# Mutating a nanobody against a DJ-1/PfpI domain protein

A helical tyrosine, with methionine and leucine side chains beside it and loops nearby, marks this site on a DJ-1/PfpI domain-containing protein from Desulfobacterales. All structures and binding effects here are computed predictions, not experimental measurements.

Target sequence: MTINTGIFIYNEVEVLDFAGPFEVFTTASRVKSRQTKNTQPFFNVFTIGEKKEVIRARGGLSIIPEYGVNGHPAIDLLIIPGGVVTAAGISAGIDMSLYLVSRLADSKLALDTARQMEYNWKQNP

Starting nanobody: EVQLVESGGGLVQAGESLRLSCAASGSLSSYLSVGWYRQPPGKQREGVAAIIFDEYINYAESVKGRFAISKANAKNTVYLQMNSLRPEDTAVYYCKVSFLRTGYWGQGTQVTVSS

The predicted pose of the binder on its target:
Amino acid sequence: MTINTGIFIYNEVEVLDFAGPFEVFTTASRVKSRQTKNTQPFFNVFTIGEKKEVIRARGGLSIIPEYGVNGHPAIDLLIIPGGVVTAAGISAGIDMSLYLVSRLADSKLALDTARQMEYNWKQNP
Amino acid sequence: EVQLVESGGGLVQAGESLRLSCAASGSLSSYLSVGWYRQPPGKQREGVAAIIFDEYINYAESVKGRFAISKANAKNTVYLQMNSLRPEDTAVYYCKVSFLRTGYWGQGTQVTVSS
Repeated sequence: MTINTGIFIYNEVEVLDFAGPFEVFTTASRVKSRQTKNTQPFFNVFTIGEKKEVIRARGGLSIIPEYGVNGHPAIDLLIIPGGVVTAAGISAGIDMSLYLVSRLADSKLALDTARQMEYNWKQNP
Repeated sequence: EVQLVESGGGLVQAGESLRLSCAASGSLSSYLSVGWYRQPPGKQREGVAAIIFDEYINYAESVKGRFAISKANAKNTVYLQMNSLRPEDTAVYYCKVSFLRTGYWGQGTQVTVSS
């Protein structure tokens, strides 16, 4: 099963608010693929903007979302940076993203992912 | 599939409190997200509060410190305690449960806050 994981990005988004979950889910997929010899990623991660045009993250980092609001793959898990609950998705930092990996896959993958990232995971934030 | 029934809505004065309940016809513990949404008059439905995998609780910024979500898995019920209500909180409140693409909504309960 592949979980399509969309991360919404927008002008003035905090860098770690999108990059944290991006790193966790892509790293988890890479670790899982290595462990199972399966080329199908467990998390298919992509970025979405209002339009497929450059956005400027807070601090001046320029990023081109992979998709606009039209044309993206079907989304199973939607991450919306900014720490708020919306009708469309949830927000998740690095600790929360690792927790989601543990619940959607297993705790071993979450721990191996944190180890690969050299991140000191706080499982009960 | 699960059915959700909200209750506890009504008309209150600004500054008062209400407690909403959402009774589910089945287990809530298997869902990724269990939460509350609202649709103010003439506006799009928006998230209010959610419990993620029984561990993380997220609130909309506009309700932080005033609203509290909780759930009783043994009763298959999720609650929203709404304190210090404002006219801007006037909306139809819906509970929702979801796991990835699969989601179920309640029918909604009206909350009206007069000034």

Numbering is sequential along each chain, not an antibody scheme. At the start, the binder's CDR2 lies against the target helix bearing Tyr99, CDR3 reaches target Asp76 and Leu104, and framework Tyr37 rests on target Thr86 and Ala87. Each design mutates the current lead, the best binder so far, and is compared with it.

## Ala50Leu and Tyr56Leu

In CDR2, Ala50 touches target Val85, while Tyr56 lies against target Met96, Tyr99 and Pro125. With leucine at both positions, the nanobody is predicted to be a far weaker binder than the start. No reliable complex emerges. Crowding at position 50 or loss of the aromatic ring at 56 could be responsible.

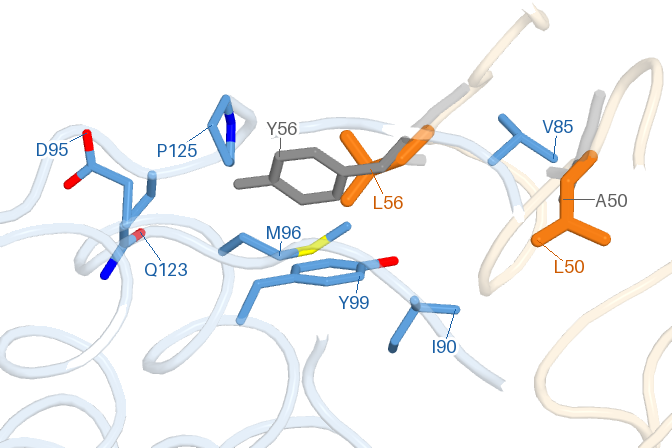
Tyr56Leu and Ala50Leu, with old side chains gray, new ones orange and target residues, including Val85, Met96, Tyr99 and Pro125, blue. These views use one predicted model apiece and draw its polar contacts as dashes; the text counts only contacts that most of the models share.

## Asn58Gln

Asn58 in CDR2 rests on target Val85. When it becomes glutamine, predicted binding improves greatly. Gln58 hydrogen-bonds to both the backbone and side chain of target Ser91, while binder Ala50 loses its packing against Val85. The extra methylene probably brings the amide within reach of the serine. This design becomes the current lead.

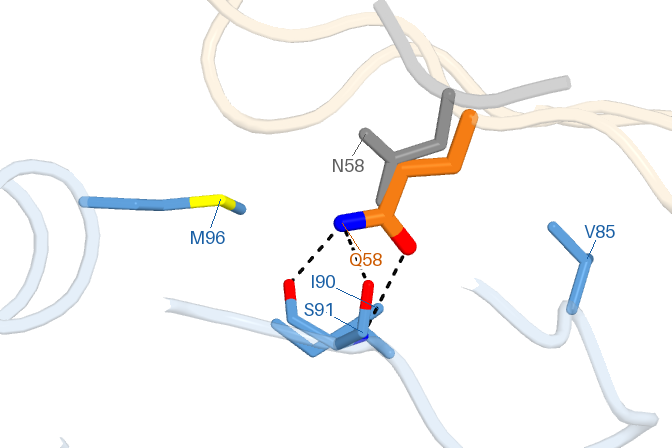
Asn58Gln with target Val85, Ile90, Ser91 and Met96.

## Tyr59Phe

This mutation removes the hydroxyl from a CDR2 tyrosine that grazes target Gly83 and Val85. Computed affinity is about the same. Phenylalanine makes the same faint contacts, suggesting that the hydroxyl adds little. The current lead keeps tyrosine.

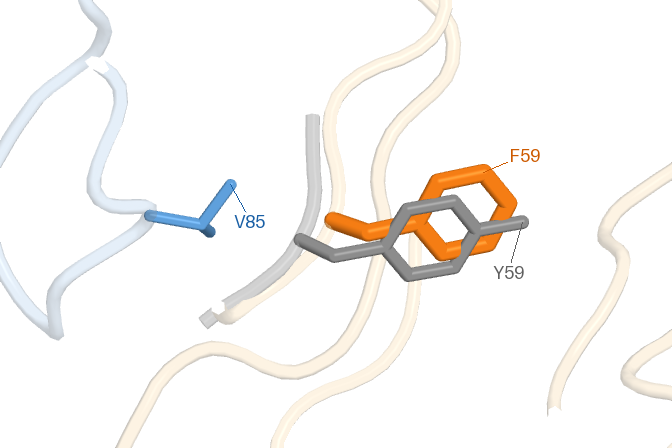
Tyr59Phe with target Val85.

## Ile52Gln

Ile52 in CDR2 sits against target Ile90 and Met96. The predicted consequence of glutamine here is greatly weakened binding. The binder cannot be placed with confidence, plausibly because a polar amide suits this hydrophobic patch poorly. Isoleucine stays.

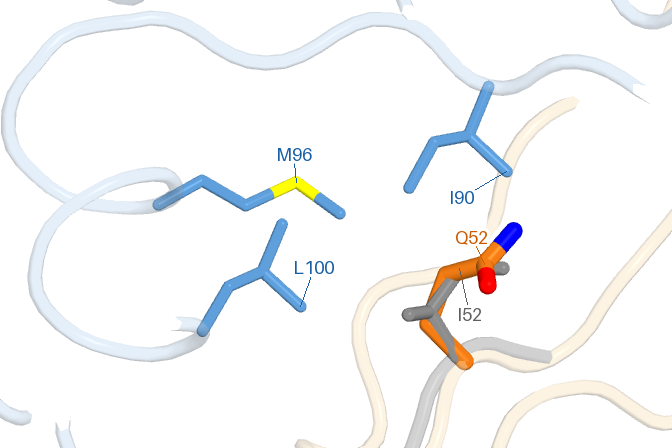
Ile52Gln, overlaid on the earlier design's pose, with target Ile90, Met96 and Leu100.

## Glu55Asp and Gln58Ala

In CDR2, Glu55 leans on target Tyr99 and Gln58 hydrogen-bonds to target Ser91. In the model, shortening both appears to leave the nanobody far worse at binding. Its placement is uncertain, and the pair is dropped. Alanine cannot make glutamine's hydrogen bonds, although this design alone cannot separate the two mutations.

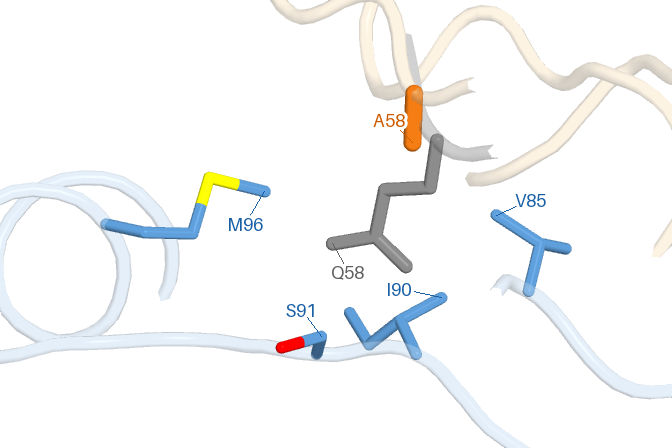
Gln58Ala with target Val85, Ile90, Ser91 and Met96.

## Glu55Asp

Binder Glu55, against target Tyr99, is now shortened alone. The result is a stronger predicted binder than the current lead, and replaces it. Asp55 keeps the packing and adds a hydrogen bond to Tyr99, probably because the shorter chain positions its carboxylate better. This points to Gln58Ala as the damaging half of the previous pair.

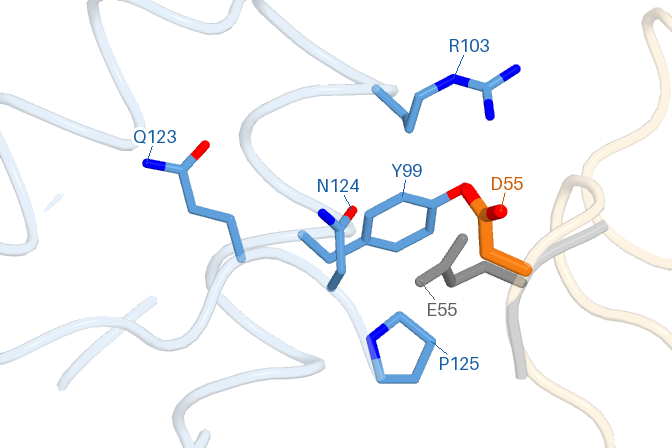
Glu55Asp with target Tyr99, Arg103 and Pro125.

## Leu100Phe

The binder's Leu100, in CDR3, contacts target Ile3 and Asp76. With phenylalanine there, modelled binding holds. The ring also reaches target Met1 and Leu104, but touching more residues brings no clear benefit. The current lead is unchanged.

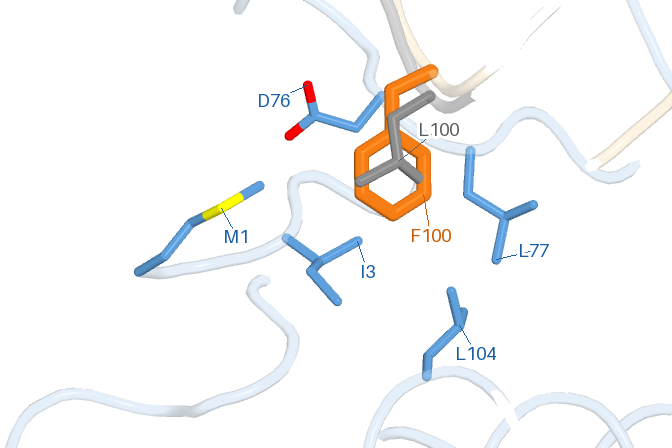
Leu100Phe with target Met1, Ile3, Asp76 and Leu104.

## Asp54Glu, Tyr59Phe and Leu100Phe

Three binder residues change together: Asp54 in CDR2 has no consistent target contact, Tyr59 skims target Gly83 and Val85, and Leu100 meets target Ile3 and Asp76. Predicted affinity improves, and all three mutations enter the current lead.

Glu54 hydrogen-bonds through its backbone to target Tyr99, Phe59 has no stable contact, and Phe100 adds target Leu104. Binder Tyr37 also gains a hydrogen bond to the backbone of target Thr86. Asp54Glu is a tempting explanation, since the other two were neutral separately, but it is not tested alone and the combination may matter.

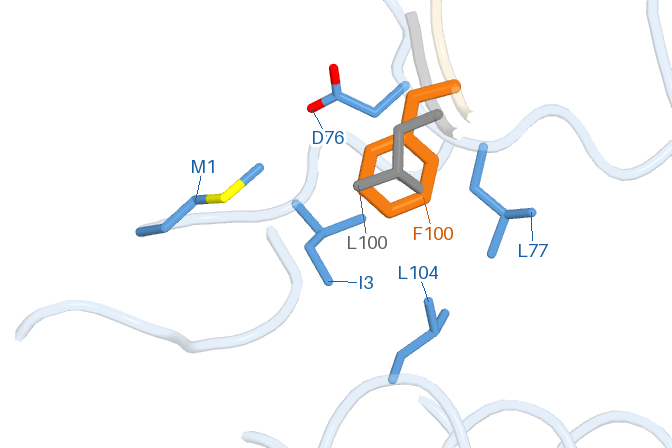
Leu100Phe in the triple mutant, with target Ile3, Asp76, Leu77 and Leu104.

## Gln58Tyr

Tyrosine replaces the CDR2 glutamine that hydrogen-bonds to target Ser91. The computed consequence is much weaker binding, with no dependable complex. A bulky, rigid ring probably cannot reproduce the amide's bonding geometry, so glutamine stays.

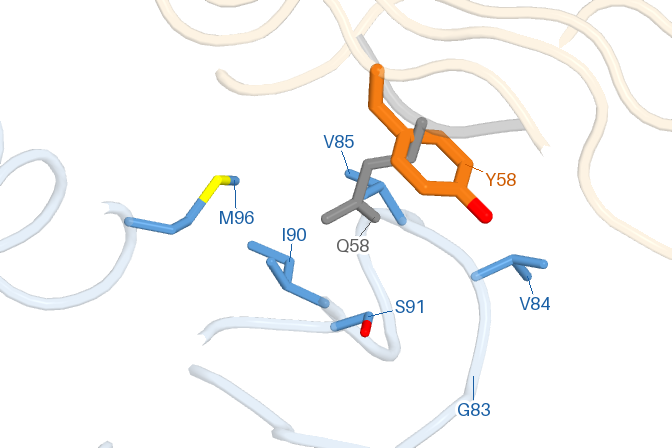
Gln58Tyr with target Val85, Ile90, Ser91 and Met96.

## Arg101Val

Arg101 in CDR3 contacts target Ala74 and forms a salt bridge with target Asp76. In the model, valine appears to leave the nanobody much worse at binding. Val101 touches target Ile75 and makes a backbone-to-backbone hydrogen bond with Asp76, which apparently cannot make up for the lost charge pair. Arginine is kept.

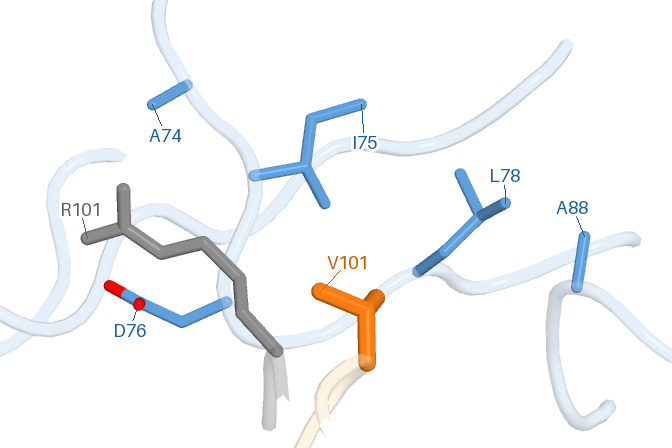
Arg101Val with target Ala74, Ile75 and Asp76.

## Ala50Gly

Binder Ala50 now only brushes target Val85. The glycine variant is predicted to be a far weaker binder than the current lead and is set aside. It has no well-defined placement, and so faint a contact hardly explains the loss. The methyl group may instead support the nanobody's own structure at the base of CDR2.

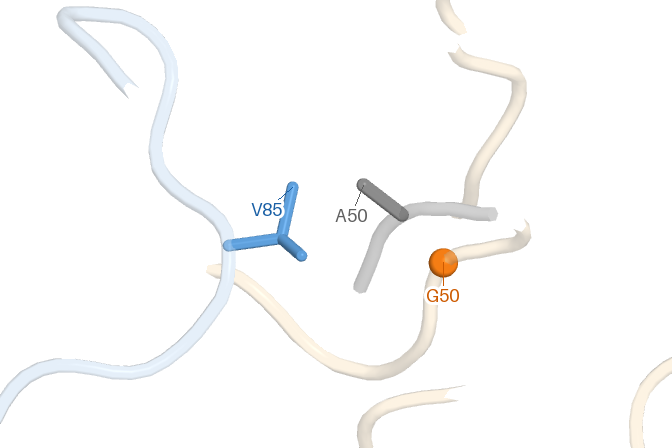
Ala50Gly with target Val85.

## Arg101Gly

Glycine removes the whole CDR3 side chain that meets target Ala74 and Asp76. Predicted binding worsens sharply, and no convincing complex forms. As with valine, the missing salt bridge is a likely cause, perhaps compounded by a floppier loop. The current lead stands.

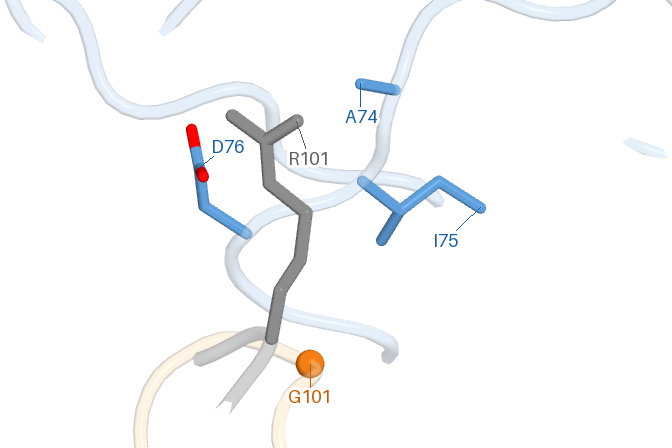
Arg101Gly with target Ala74, Ile75 and Asp76.

## Leu32Ala

This mutation trims a CDR1 leucine in marginal contact with target Leu77 and Leu104. Expected affinity falls steeply, and the binding orientation is unresolved. The contacts do not account for this; leucine may brace the neighbouring binder loops. It is retained.

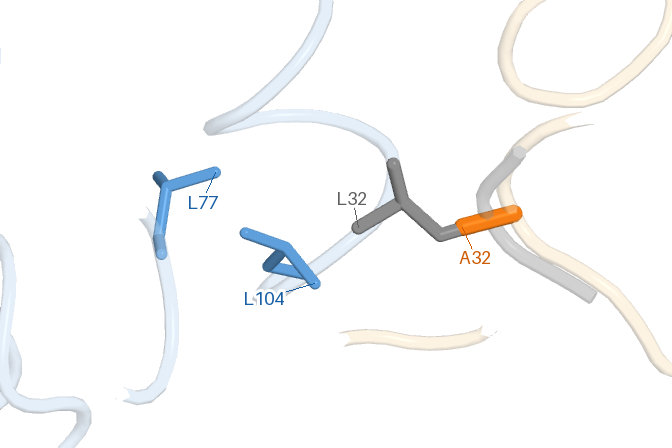
Leu32Ala with target Leu77 and Leu104.

## Glu54Leu and Asp55Ser

Both CDR2 residues hydrogen-bond to target Tyr99, Glu54 through its backbone. The predicted consequence of replacing them is severely weakened binding, without a trustworthy pose. Removing two negative charges near target Arg103, or disturbing the turn that meets Tyr99, might explain it. Neither mutation can be singled out, and neither is kept.

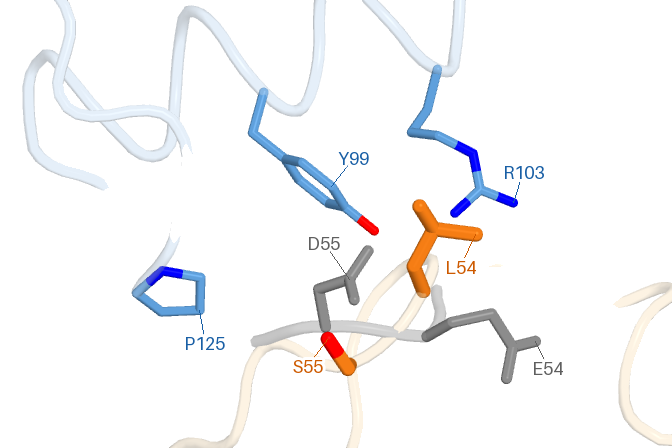
Glu54Leu and Asp55Ser, overlaid on the earlier design's pose, with target Tyr99, Arg103 and Pro125.

## Phe53Leu

Phe53 in CDR2 nestles among target Tyr99, Leu100, Arg103 and Leu104. With leucine, the nanobody is a far weaker predicted binder than the current lead. It finds no clear position on the target. Hydrophobicity alone seems insufficient where a broad ring spans neighbouring helical turns, and phenylalanine stays.

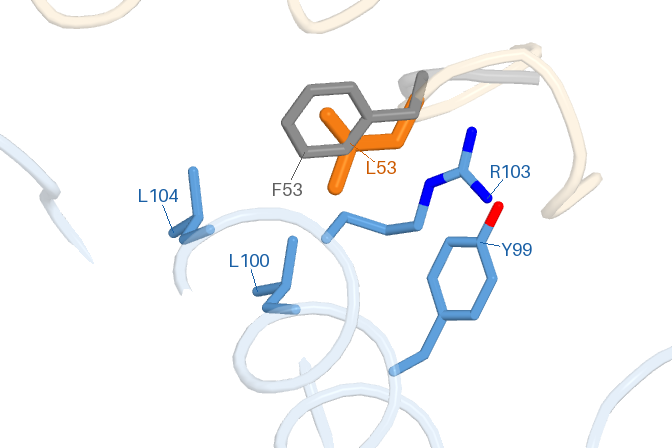
Phe53Leu with target Tyr99, Leu100, Arg103 and Leu104.

## Tyr56Trp

Binder Tyr56 lies against target Met96, Tyr99 and Pro125. With tryptophan, computed binding worsens. The larger ring keeps Met96 and Tyr99 but trades Pro125 for target Asp95. Binder Ile52 gains a backbone hydrogen bond to Tyr99, while binder Tyr37 and Glu54 lose their bonds to target Thr86 and Tyr99. The bulk probably shifts the interface, and the mutation is dropped.

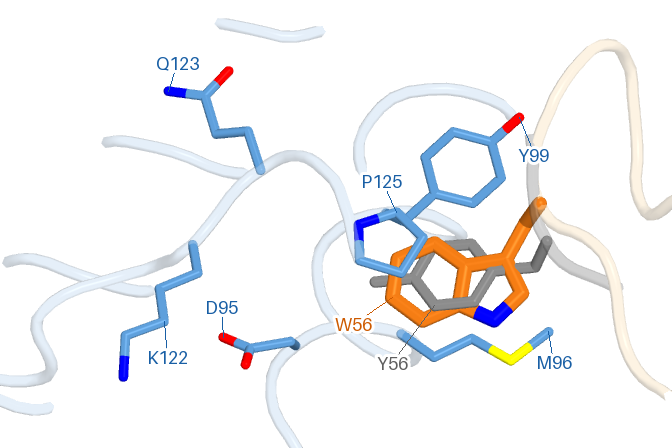
Tyr56Trp with target Asp95, Met96, Tyr99 and Pro125.

## Ser33Val and Gly103Ser

These mutations change Ser33 in CDR1 and Gly103 in CDR3, neither of which consistently touches the target. Predicted affinity improves, and both join the current lead. Val33 just reaches target Ile90, Ser103 makes no lasting contact, and binder Tyr37 loses its hydrogen bond to target Thr86. The contacts leave the gain unexplained; either mutation might steady the binder's own conformation.

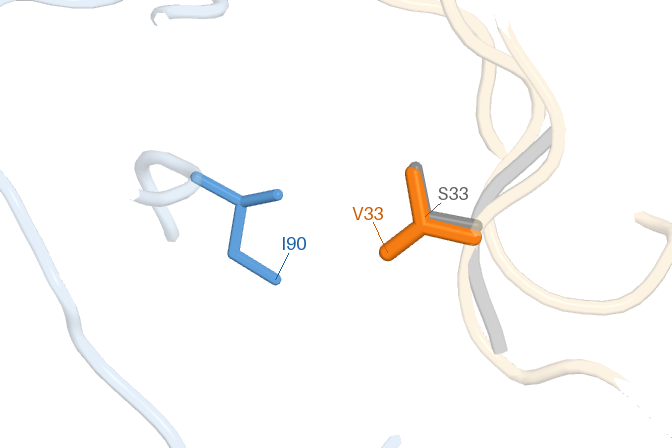
Ser33Val with target Ile90.

## Tyr56Arg

Arginine replaces the CDR2 ring that meets target Met96, Tyr99 and Pro125. The modelled consequence is weakened binding. Arg56 keeps those partners and hydrogen-bonds to the backbone of target Gln123, and binder Phe53 gains backbone bonds to target Tyr99 and Arg103. However, binder Glu54 loses its bond to Tyr99, and binder Phe99 leaves target Leu104. A flexible, charged chain probably fits less well than tyrosine, which stays.

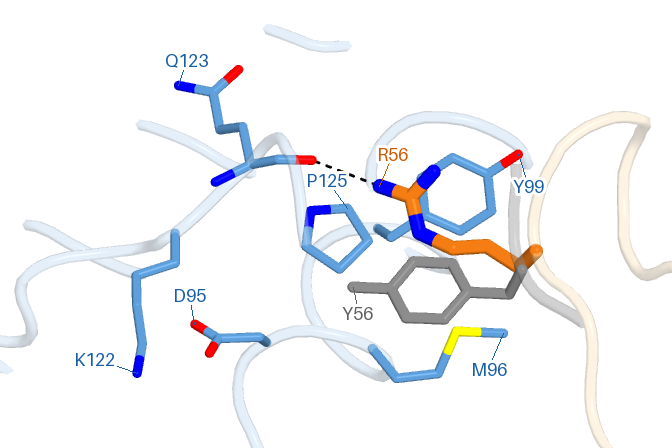
Tyr56Arg with target Met96, Tyr99, Gln123 and Pro125.

## The resulting nanobody

The best design is the lead established by Ser33Val and Gly103Ser, which also carries Asp54Glu, Glu55Asp, Asn58Gln, Tyr59Phe and Leu100Phe. It is predicted to bind far better than the start, with a confidently modelled interface.

Final sequence: EVQLVESGGGLVQAGESLRLSCAASGSLSSYLVVGWYRQPPGKQREGVAAIIFEDYIQFAESVKGRFAISKANAKNTVYLQMNSLRPEDTAVYYCKVSFFRTSYWGQGTQVTVSS

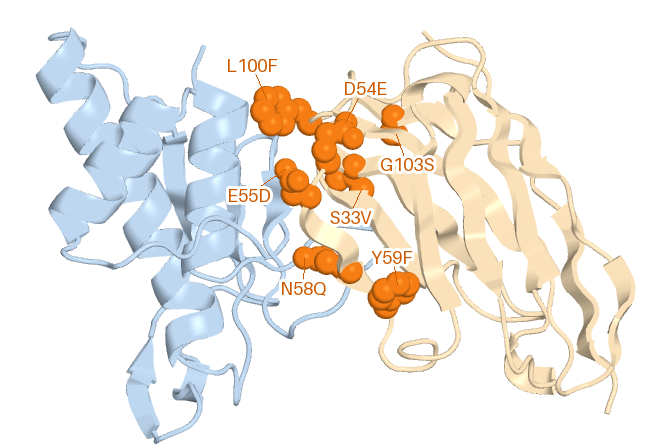
The whole final complex, with the target pale blue, the binder pale orange and side chains that differ from the start as orange spheres.

## What this target wants from a binder

The predictions favor a CDR2 fitted closely to the target's Tyr99 helix: hydrophobic Ile52 against target Ile90 and Met96, aromatic Phe53 across the helix, and tyrosine at 56 in preference to tryptophan or arginine. Polar side chains appear to need a particular length, with aspartate at binder position 55 for target Tyr99 and glutamine at 58 for target Ser91. In CDR3, they favor Arg101 paired with target Asp76, while binder position 100 accepts leucine or phenylalanine.

The predictions argue against a polar amide at binder position 52, losing the ring at 53, replacing the acidic pair at 54 and 55 together, or removing the amide at 58 or the charge at 101. They also disfavor shrinking binder Leu32 or Ala50, even though these residues scarcely meet the target.